Refining a nanobody against an IclR-type helix-turn-helix protein

The surface covered by this nanobody belongs to an IclR-type helix-turn-helix domain protein from Burkholderiaceae. It spans helical stretches bearing acidic, polar and small nonpolar side chains, a connecting loop that displays a histidine and a tyrosine, and loop residues from later in the chain.

The target sequence is: MHTAVAQTSIRNYQRMKTTGELGRVQQEIMDVIGAFPHDYSLQEIAQASGLAINTVSGRVNELRAKGQLEQGPSRPCKVTGRTIRPVRRPSPQRSLF

The starting nanobody is: AVQLQASGGGFVQPGGSLRLSCAASGFNFGFARLGWFRQAPGKEREFVSAIDLLHDETYYADSVKGRFTISRDNSKNTVYLQMNSLRAEDTATYYCARITNGGGFGYITVDGANVWGQGTQVTVSS

A model of the two together, with the target as the first chain:
Amino acid sequence: MHTAVAQTSIRNYQRMKTTGELGRVQQEIMDVIGAFPHDYSLQEIAQASGLAINTVSGRVNELRAKGQLEQGPSRPCKVTGRTIRPVRRPSPQRSLF
Amino acid sequence: AVQLQASGGGFVQPGGSLRLSCAASGFNFGFARLGWFRQAPGKEREFVSAIDLLHDETYYADSVKGRFTISRDNSKNTVYLQMNSLRAEDTATYYCARITNGGGFGYITVDGANVWGQGTQVTVSS
């Protein structure tokens, strides 16, 4: 891979150990989701990941229960046009300056 | 399979311009994050610019802000990097990558990019 192929492998291994038993699909969904405040409907996650919508729904529910995802403000889904409550990574603390 | 093909590199004098293209396939283009990274000889690969295609947001390393512009053409599944006011320190191999690991510009690092295209060489020299 790149300048840190061995380093990248070490970081991936450490991430798996740190997060414990995040399932492979749960991690795949977390990898799709960008930094706060980027939000995603379930259908948008399915399009971005290639996963079936039912799989996305179940895994997102689990990730929300673990506090890994939160809901954001309602908006139209870019796949369906219907108003939804998207999910996003939890807000980090930020300096306002 | 996911594929990214970078092109448009070349030789240019300082102050000149080039446009790089990254043609993408094998994933839903409009829902992805794509980025440009570069590596000069003897240096680590570094972030240059990224675009979040779902949210229509762009990001730039401080060293290129105001000189480089990232853009997209959905009809061609292609992201562009317009590089203006080129300097000798911009000389590098430029790589396009799919960014799947949730960081922003605080989230866009070499570790956050997991699919890489072939590089295209940019050489800025008198």

All structures and binding effects described here are predicted by computation, and none is measured in the laboratory. Residues are numbered sequentially along each chain, without an antibody numbering scheme.

All three binding loops of the starting nanobody reach the target. In CDR1, Asn28 hydrogen-bonds to target Gln47, Phe31 lies against Glu44, Gln47, Ala48 and Val79, and Arg33 bonds to Tyr40 and the backbone of Asp31 and Val32. In CDR2, Leu54, His55, Glu57 and Tyr59 gather around target His38 and Tyr40. CDR3 reaches target Asp31, Ala35, His38 and Ala48. Each variant is made from, and compared with, the best design so far, called the reference.

With His55Thr and Gly102Val, the predicted affinity of the binder for the target falls sharply. In the reference, binder His55 rests against target His38 and Tyr40 and hydrogen-bonds to the Asp39 backbone, while binder Gly102 pairs backbone to backbone with target Ala35. The variant cannot be placed reliably on the target. Threonine may be too short to stand in for the histidine ring, but either swap could be responsible.

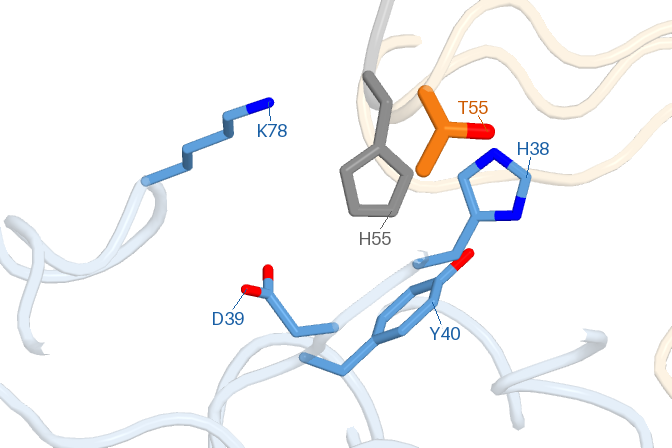
His55Thr is shown with the old side chain in gray, the new one in orange, and target His38, Asp39, Tyr40 and Lys78 in blue. In every panel, a dashed line is a polar contact in that particular model; the text counts only contacts that most of the models share.

With Thr100Lys and Asn101Asp introduced into CDR3, the modelled affinity rises, and this variant becomes the reference. Binder position 100 only grazes target Asp31 and Val32, before and after. Asp101 keeps the asparagine's contact with target Asp31 but brings like charges together, which is normally unfavorable. The binder also shifts, and its Tyr107 leaves target His38. These contacts do not explain the gain.

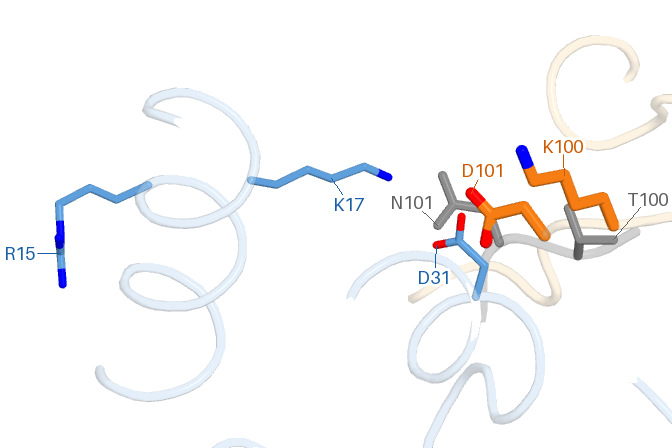
Thr100Lys and Asn101Asp are shown with target Arg15, Lys17 and Asp31.

The binder with Phe31Arg and Leu54Ile is predicted to be far weaker than the reference. Binder Phe31 had covered the target patch around Ala48 and Val79, while Leu54 had fitted against target Tyr40, Glu44 and Lys78, bonding to the last through its own backbone. No dependable binding geometry remains. A charge in place of the ring, or branching closer to the backbone at position 54, could spoil the fit.

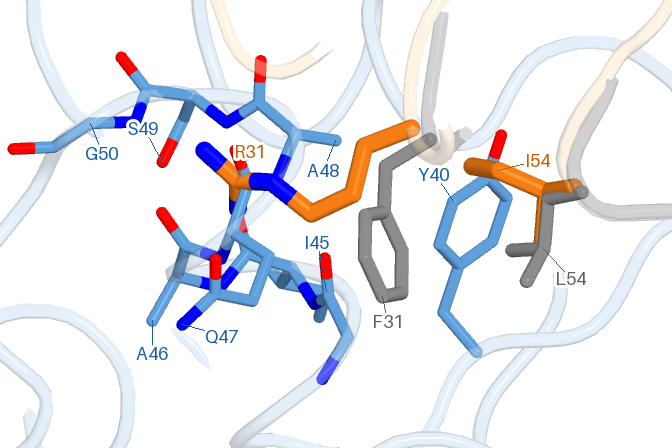
Phe31Arg and Leu54Ile are laid onto the earlier pose, beside target Tyr40 and Glu44 through Gly50.

Against the reference, the variant with Arg33Met and Asp101Asn loses heavily on computed affinity. Binder Met33 makes no lasting contact where arginine had bonded to target Tyr40 and the backbone of Asp31 and Val32. The binder moves, and its Asn101 only skims target Asp31 through Gly34 and Tyr40. Methionine lacks arginine's hydrogen-bond donors, a plausible cause, although the second swap also undoes part of the earlier successful pair.

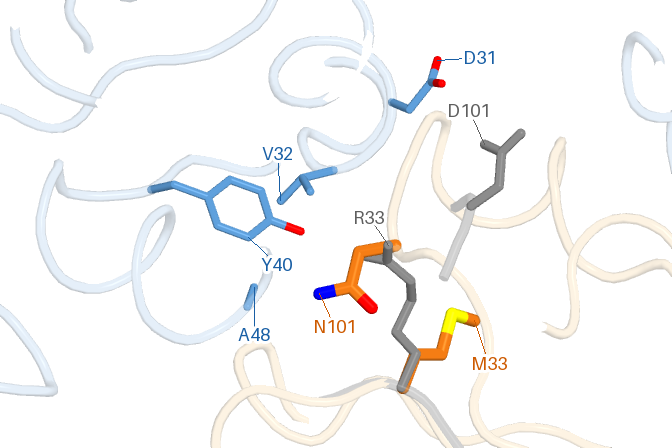
Arg33Met and Asp101Asn appear with target Asp31, Val32, Tyr40 and Ala48, the old binder laid onto the new pose.

With Tyr59Gln and Gly102Tyr, the expected affinity falls. Binder Tyr59 had hydrogen-bonded to target His38, whereas the shorter glutamine finds no steady partner. Binder Gly102, whose backbone bonds to that of target Asp31 in the current reference, gives way to a tyrosine that merely brushes Asp31, Gly34, Ala35 and His38. Both swaps sacrifice hydrogen bonding, so both may contribute.

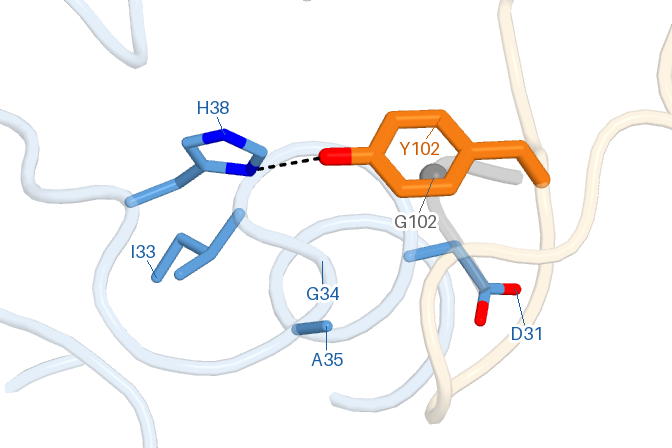
Gly102Tyr is shown with target Asp31, Ile33, Gly34, Ala35 and His38.

With Phe31Tyr and Asp101Asn introduced, the predicted affinity drops steeply. The first swap adds a hydroxyl to the binder ring that lies on target Glu44, Gln47, Ala48 and Val79, and the second removes a negative charge beside target Asp31. Both look mild, yet the variant has no trustworthy placement. The contacts do not reveal why, or which swap matters more.

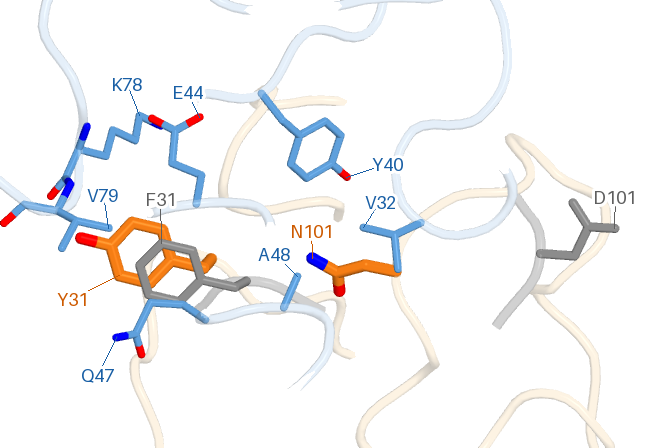
Phe31Tyr and Asp101Asn are shown with target residues including Tyr40, Glu44, Gln47, Ala48 and Val79.

The binder carrying Arg33Leu and Glu57Asp is modelled as much weaker than the reference. Its position on the target is uncertain. Leucine cannot supply the hydrogen bonds that binder Arg33 made to target Asp31, Val32 and Tyr40, while aspartate shortens the acidic side chain that bonded to target His38. Given the methionine variant, loss of arginine is the likelier cause, though it is not isolated.

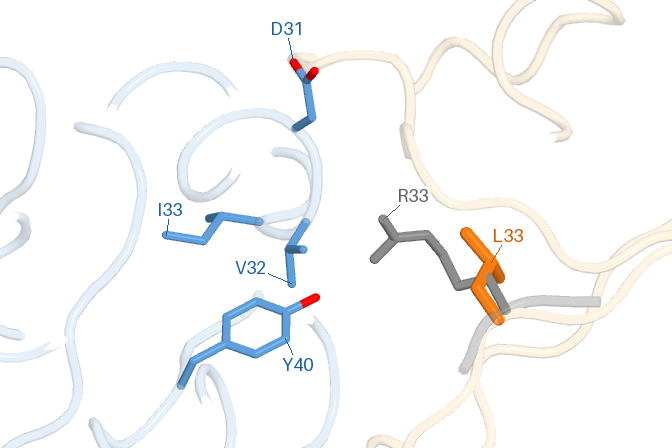
Arg33Leu is shown with target Asp31, Val32, Ile33 and Tyr40.

Against the reference, the Glu57Asn and Gly106Val variant loses by a wide margin on predicted affinity. Binder Glu57 had hydrogen-bonded to target His38, and Gly106 in CDR3 had lightly met target Ala35. With no reliable complex to inspect, the cause stays open: neutralizing position 57 may weaken its interaction with the histidine, or valine may restrict a loop shape that glycine allows.

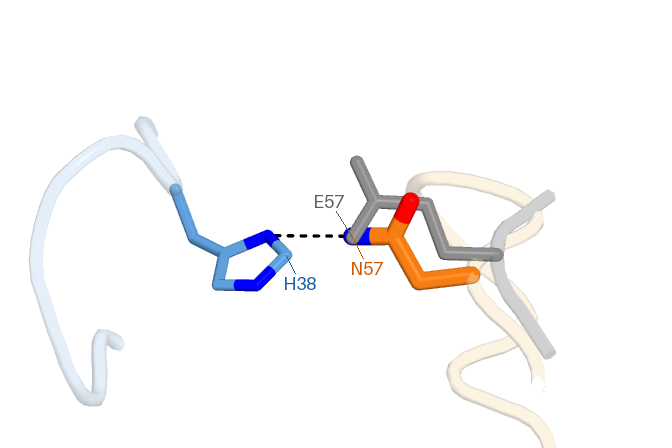
Glu57Asn is shown with target His38.

With His55Phe and Lys100Arg, the computed affinity falls. Binder Phe55 still lies against target His38 and Tyr40, but its ring cannot hydrogen-bond to the Asp39 backbone. Binder Arg100 gains a salt bridge to target Asp31, while Leu54 loses contact with target Glu44 and Asp101 with target Asp31. The new charge pair apparently does not repay these losses, and a ring alone may not suffice at position 55.

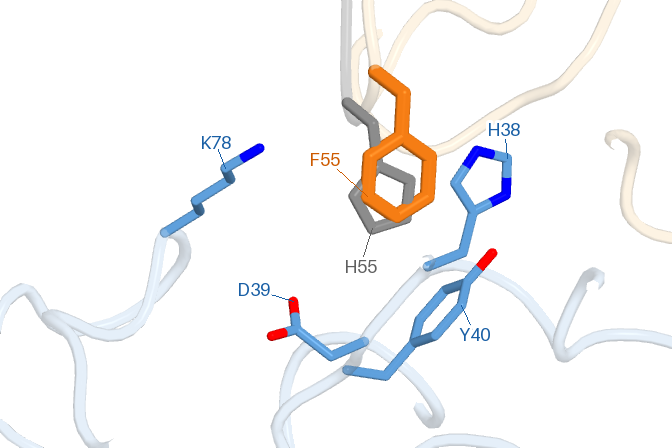
His55Phe is shown with target His38, Asp39, Tyr40 and Lys78.

With Glu57Asp and Asp101Gly introduced, the predicted affinity rises, and both swaps pass into the reference. Binder Asp57 keeps the hydrogen bond to target His38 and also nestles against it, and binder Asp52 now does likewise. Gly101 removes the like charge beside target Asp31 and takes over the backbone bond to it from Gly102, while Lys100 settles against the same aspartate. Relieved repulsion and a closer fit around His38 are both reasonable explanations. The result also points to Arg33Leu as the trouble in the earlier pairing with Glu57Asp.

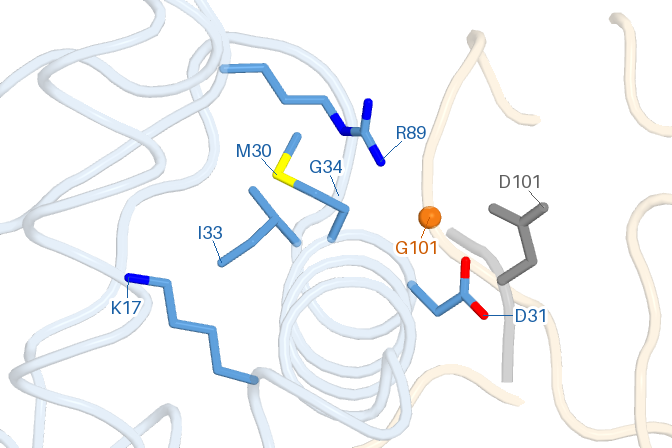
Asp101Gly is shown with target Lys17, Met30, Asp31, Ile33, Gly34 and Arg89.

The binder with His55Val alone is expected to be far weaker than the reference. It finds no well-defined seat on the target, and here a single swap is responsible. Valine, short and branched like the threonine tried earlier, probably cannot span target His38 and Tyr40, and its side chain offers no hydrogen bond to the Asp39 backbone.

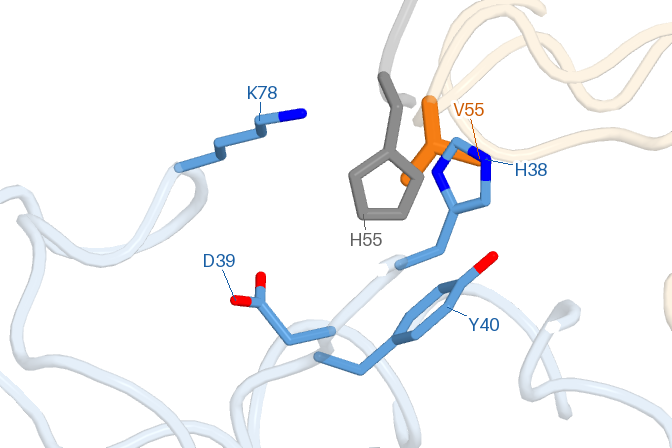
His55Val is shown with target His38, Asp39, Tyr40 and Lys78.

Against the reference, the Ala113Gly variant wins on modelled affinity and is carried forward. This CDR3 position has no sustained contact with the target as either residue, although binder Arg33 gains contact with target Gly34. Glycine may let the loop settle differently, but any such effect is indirect and the contacts do not establish it.

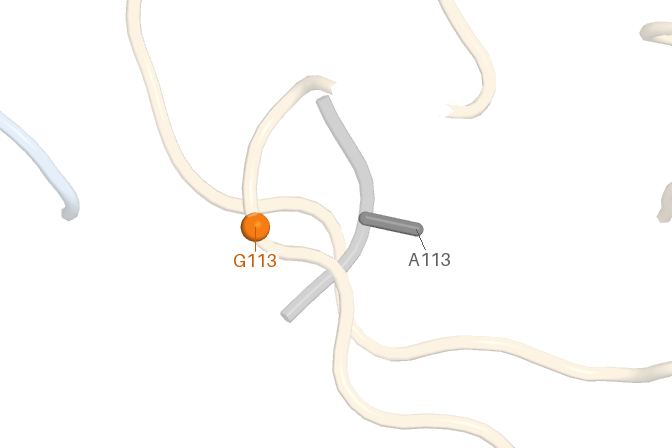
Ala113Gly is shown with the old binder laid onto the new pose and no target residue near enough to draw.

With Arg33Pro and Asp52Asn, the predicted affinity plunges. In the reference, binder Arg33 bonds to the target Asp31 backbone and lies along Gly34, while binder Asp52 engages target His38. The variant yields no credible complex. Proline removes the arginine's donors and constrains the backbone, and asparagine removes a charge beside the histidine, so either could do harm.

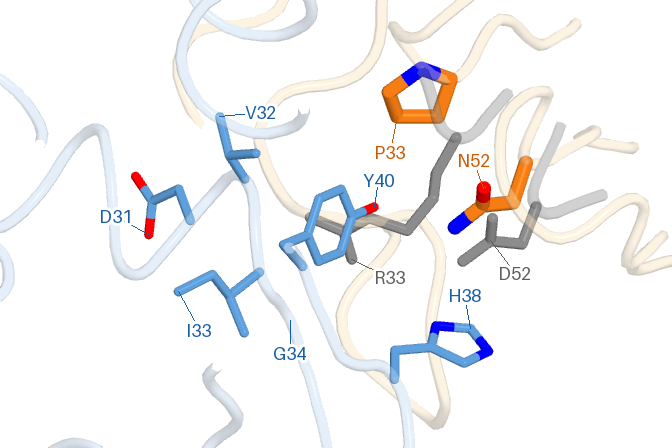
Arg33Pro and Asp52Asn are shown with target Asp31 through Gly34, His38 and Tyr40.

With Phe31Asn introduced, the computed affinity falls a long way. The binder's ring had covered target Glu44, Gln47, Ala48 and Val79, and without it the binding geometry is unresolved. This single swap suggests that the patch needs a broad nonpolar face, which can meet the carbon portions of glutamate and glutamine as well as alanine and valine.

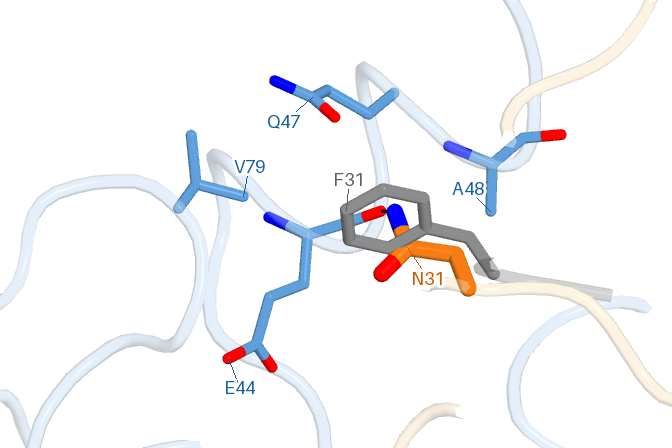
Phe31Asn is shown with target Glu44, Gln47, Ala48 and Val79.

The binder with Arg33Ser and Asp57Asn is predicted to be much weaker than the reference. Again it cannot be positioned with confidence. Serine is probably too short to reach target Asp31 and Gly34, and asparagine neutralizes a partner of target His38. Both changes echo earlier losses, but their effects cannot be separated.

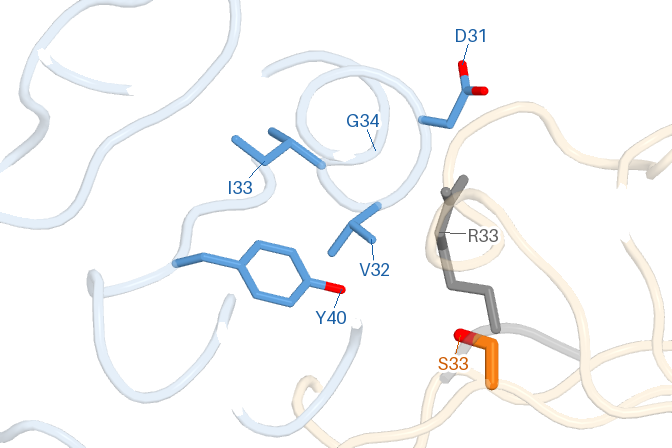
Arg33Ser is shown with target Asp31 through Gly34 and Tyr40.

Against the reference, the Phe31Tyr and Phe105Ser variant roughly ties on predicted affinity and is not kept. Binder Tyr31 covers the same target residues as phenylalanine. In CDR3, Phe105 had leaned on target His38, whereas serine only grazes Ala35. Unless the swaps offset each other, both are tolerated here, so the earlier loss involving Phe31Tyr may reflect Asp101Asn or the different reference.

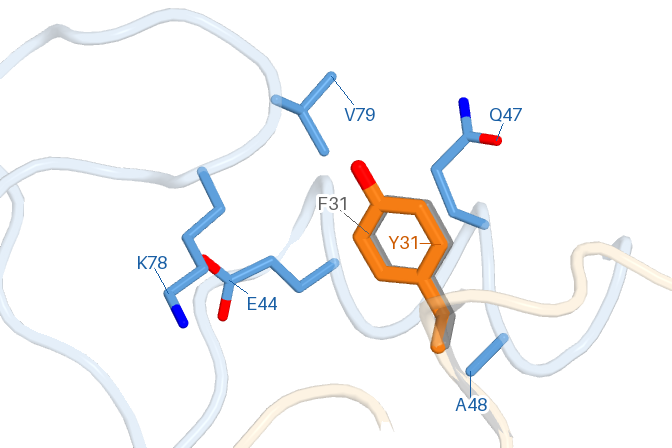
Phe31Tyr is shown with target Glu44, Gln47, Ala48, Lys78 and Val79.

With Phe31Thr, the modelled affinity falls sharply. Threonine makes only glancing contact with target Glu44, Gln47, Lys78 and Val79, and the binder shifts. Its Asn28 loses hydrogen bonding to target Gln47, as does Arg33 to the Asp31 backbone. Binder His55 and Gly102 gain bonds to target Asp39 and Asp31, respectively, and Lys100 forms a salt bridge with target Glu28. These polar gains seem a poor substitute for the ring.

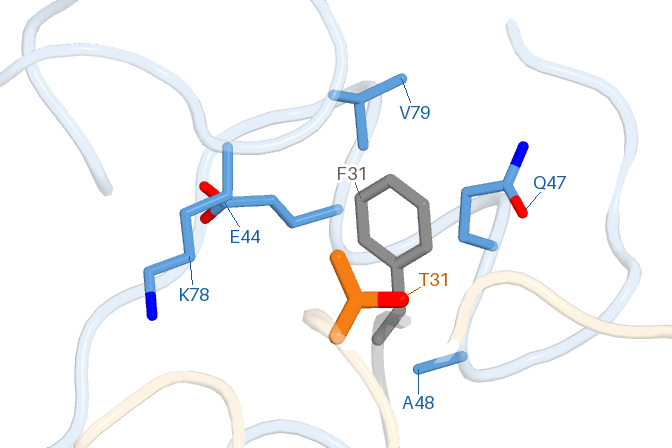
Phe31Thr is shown with target Glu44, Gln47, Ala48, Lys78 and Val79.

With Arg33Leu and Gly102Tyr introduced, the expected affinity drops greatly. Binder Leu33 has no stable contact, while Tyr102 bonds backbone to backbone with target Asp31 and rests on Ile33 and Gly34, much of the area arginine had served. In the shifted complex, binder Phe31 trades target Ala48 for Lys78, and hydrogen bonds from Asn28 to the target Gln47 backbone and from Asp52 to target His38 disappear. Covering this area from CDR3 does not appear to replace the arginine.

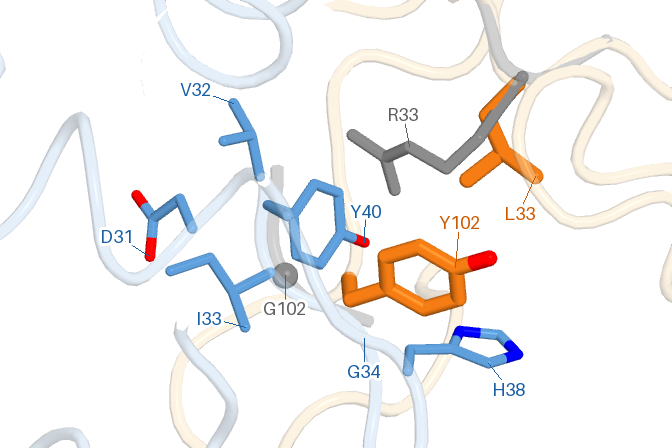
Arg33Leu and Gly102Tyr appear with target Asp31 through Gly34, His38 and Tyr40, the old binder laid onto the new pose.

The best design overall is the reference established by Ala113Gly. It differs from the start by Glu57Asp, Thr100Lys, Asn101Gly and Ala113Gly, has a confidently modelled interface, and is predicted to bind far better.

Its sequence is: AVQLQASGGGFVQPGGSLRLSCAASGFNFGFARLGWFRQAPGKEREFVSAIDLLHDDTYYADSVKGRFTISRDNSKNTVYLQMNSLRAEDTATYYCARIKGGGGFGYITVDGGNVWGQGTQVTVSS

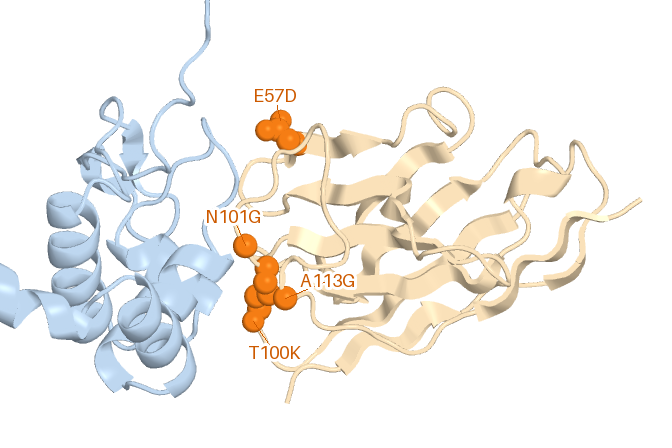
The whole final complex is shown with the target in pale blue, the binder in pale orange, and side chains that differ from the start as orange spheres.

For this target, the predictions favor an aromatic ring at binder position 31, over target Glu44, Gln47, Ala48 and Val79, with phenylalanine the safer choice and tyrosine tolerated in one setting. They favor histidine at position 55, combining ring contact at target His38 and Tyr40 with a hydrogen bond to the Asp39 backbone. Single swaps support the importance of both positions. They also favor arginine at 33, reaching the target Asp31 backbone: every variant without it fares far worse, though each carries a second swap.

Around this core, on less direct evidence, the predictions favor surrounding target His38 with binder Asp52, Asp57 and Tyr59, and meeting target Asp31 with Lys100 and the backbone of Gly101. The best design also retains Leu54 against target Tyr40, Glu44 and Lys78, along with the untested Asn28 and Arg98, which bond to target Gln47 and the Ala48 backbone, respectively. Glycine at 113 helps without direct contact. The changes to avoid are small side chains at 31 or 55 and loss of Arg33, and more tentatively, neutralizing 52 or 57 and adding bulk at Gly102 or Gly106. A new salt bridge is not predicted to pay when it comes at the cost of established ring contacts or hydrogen bonds to the target backbone.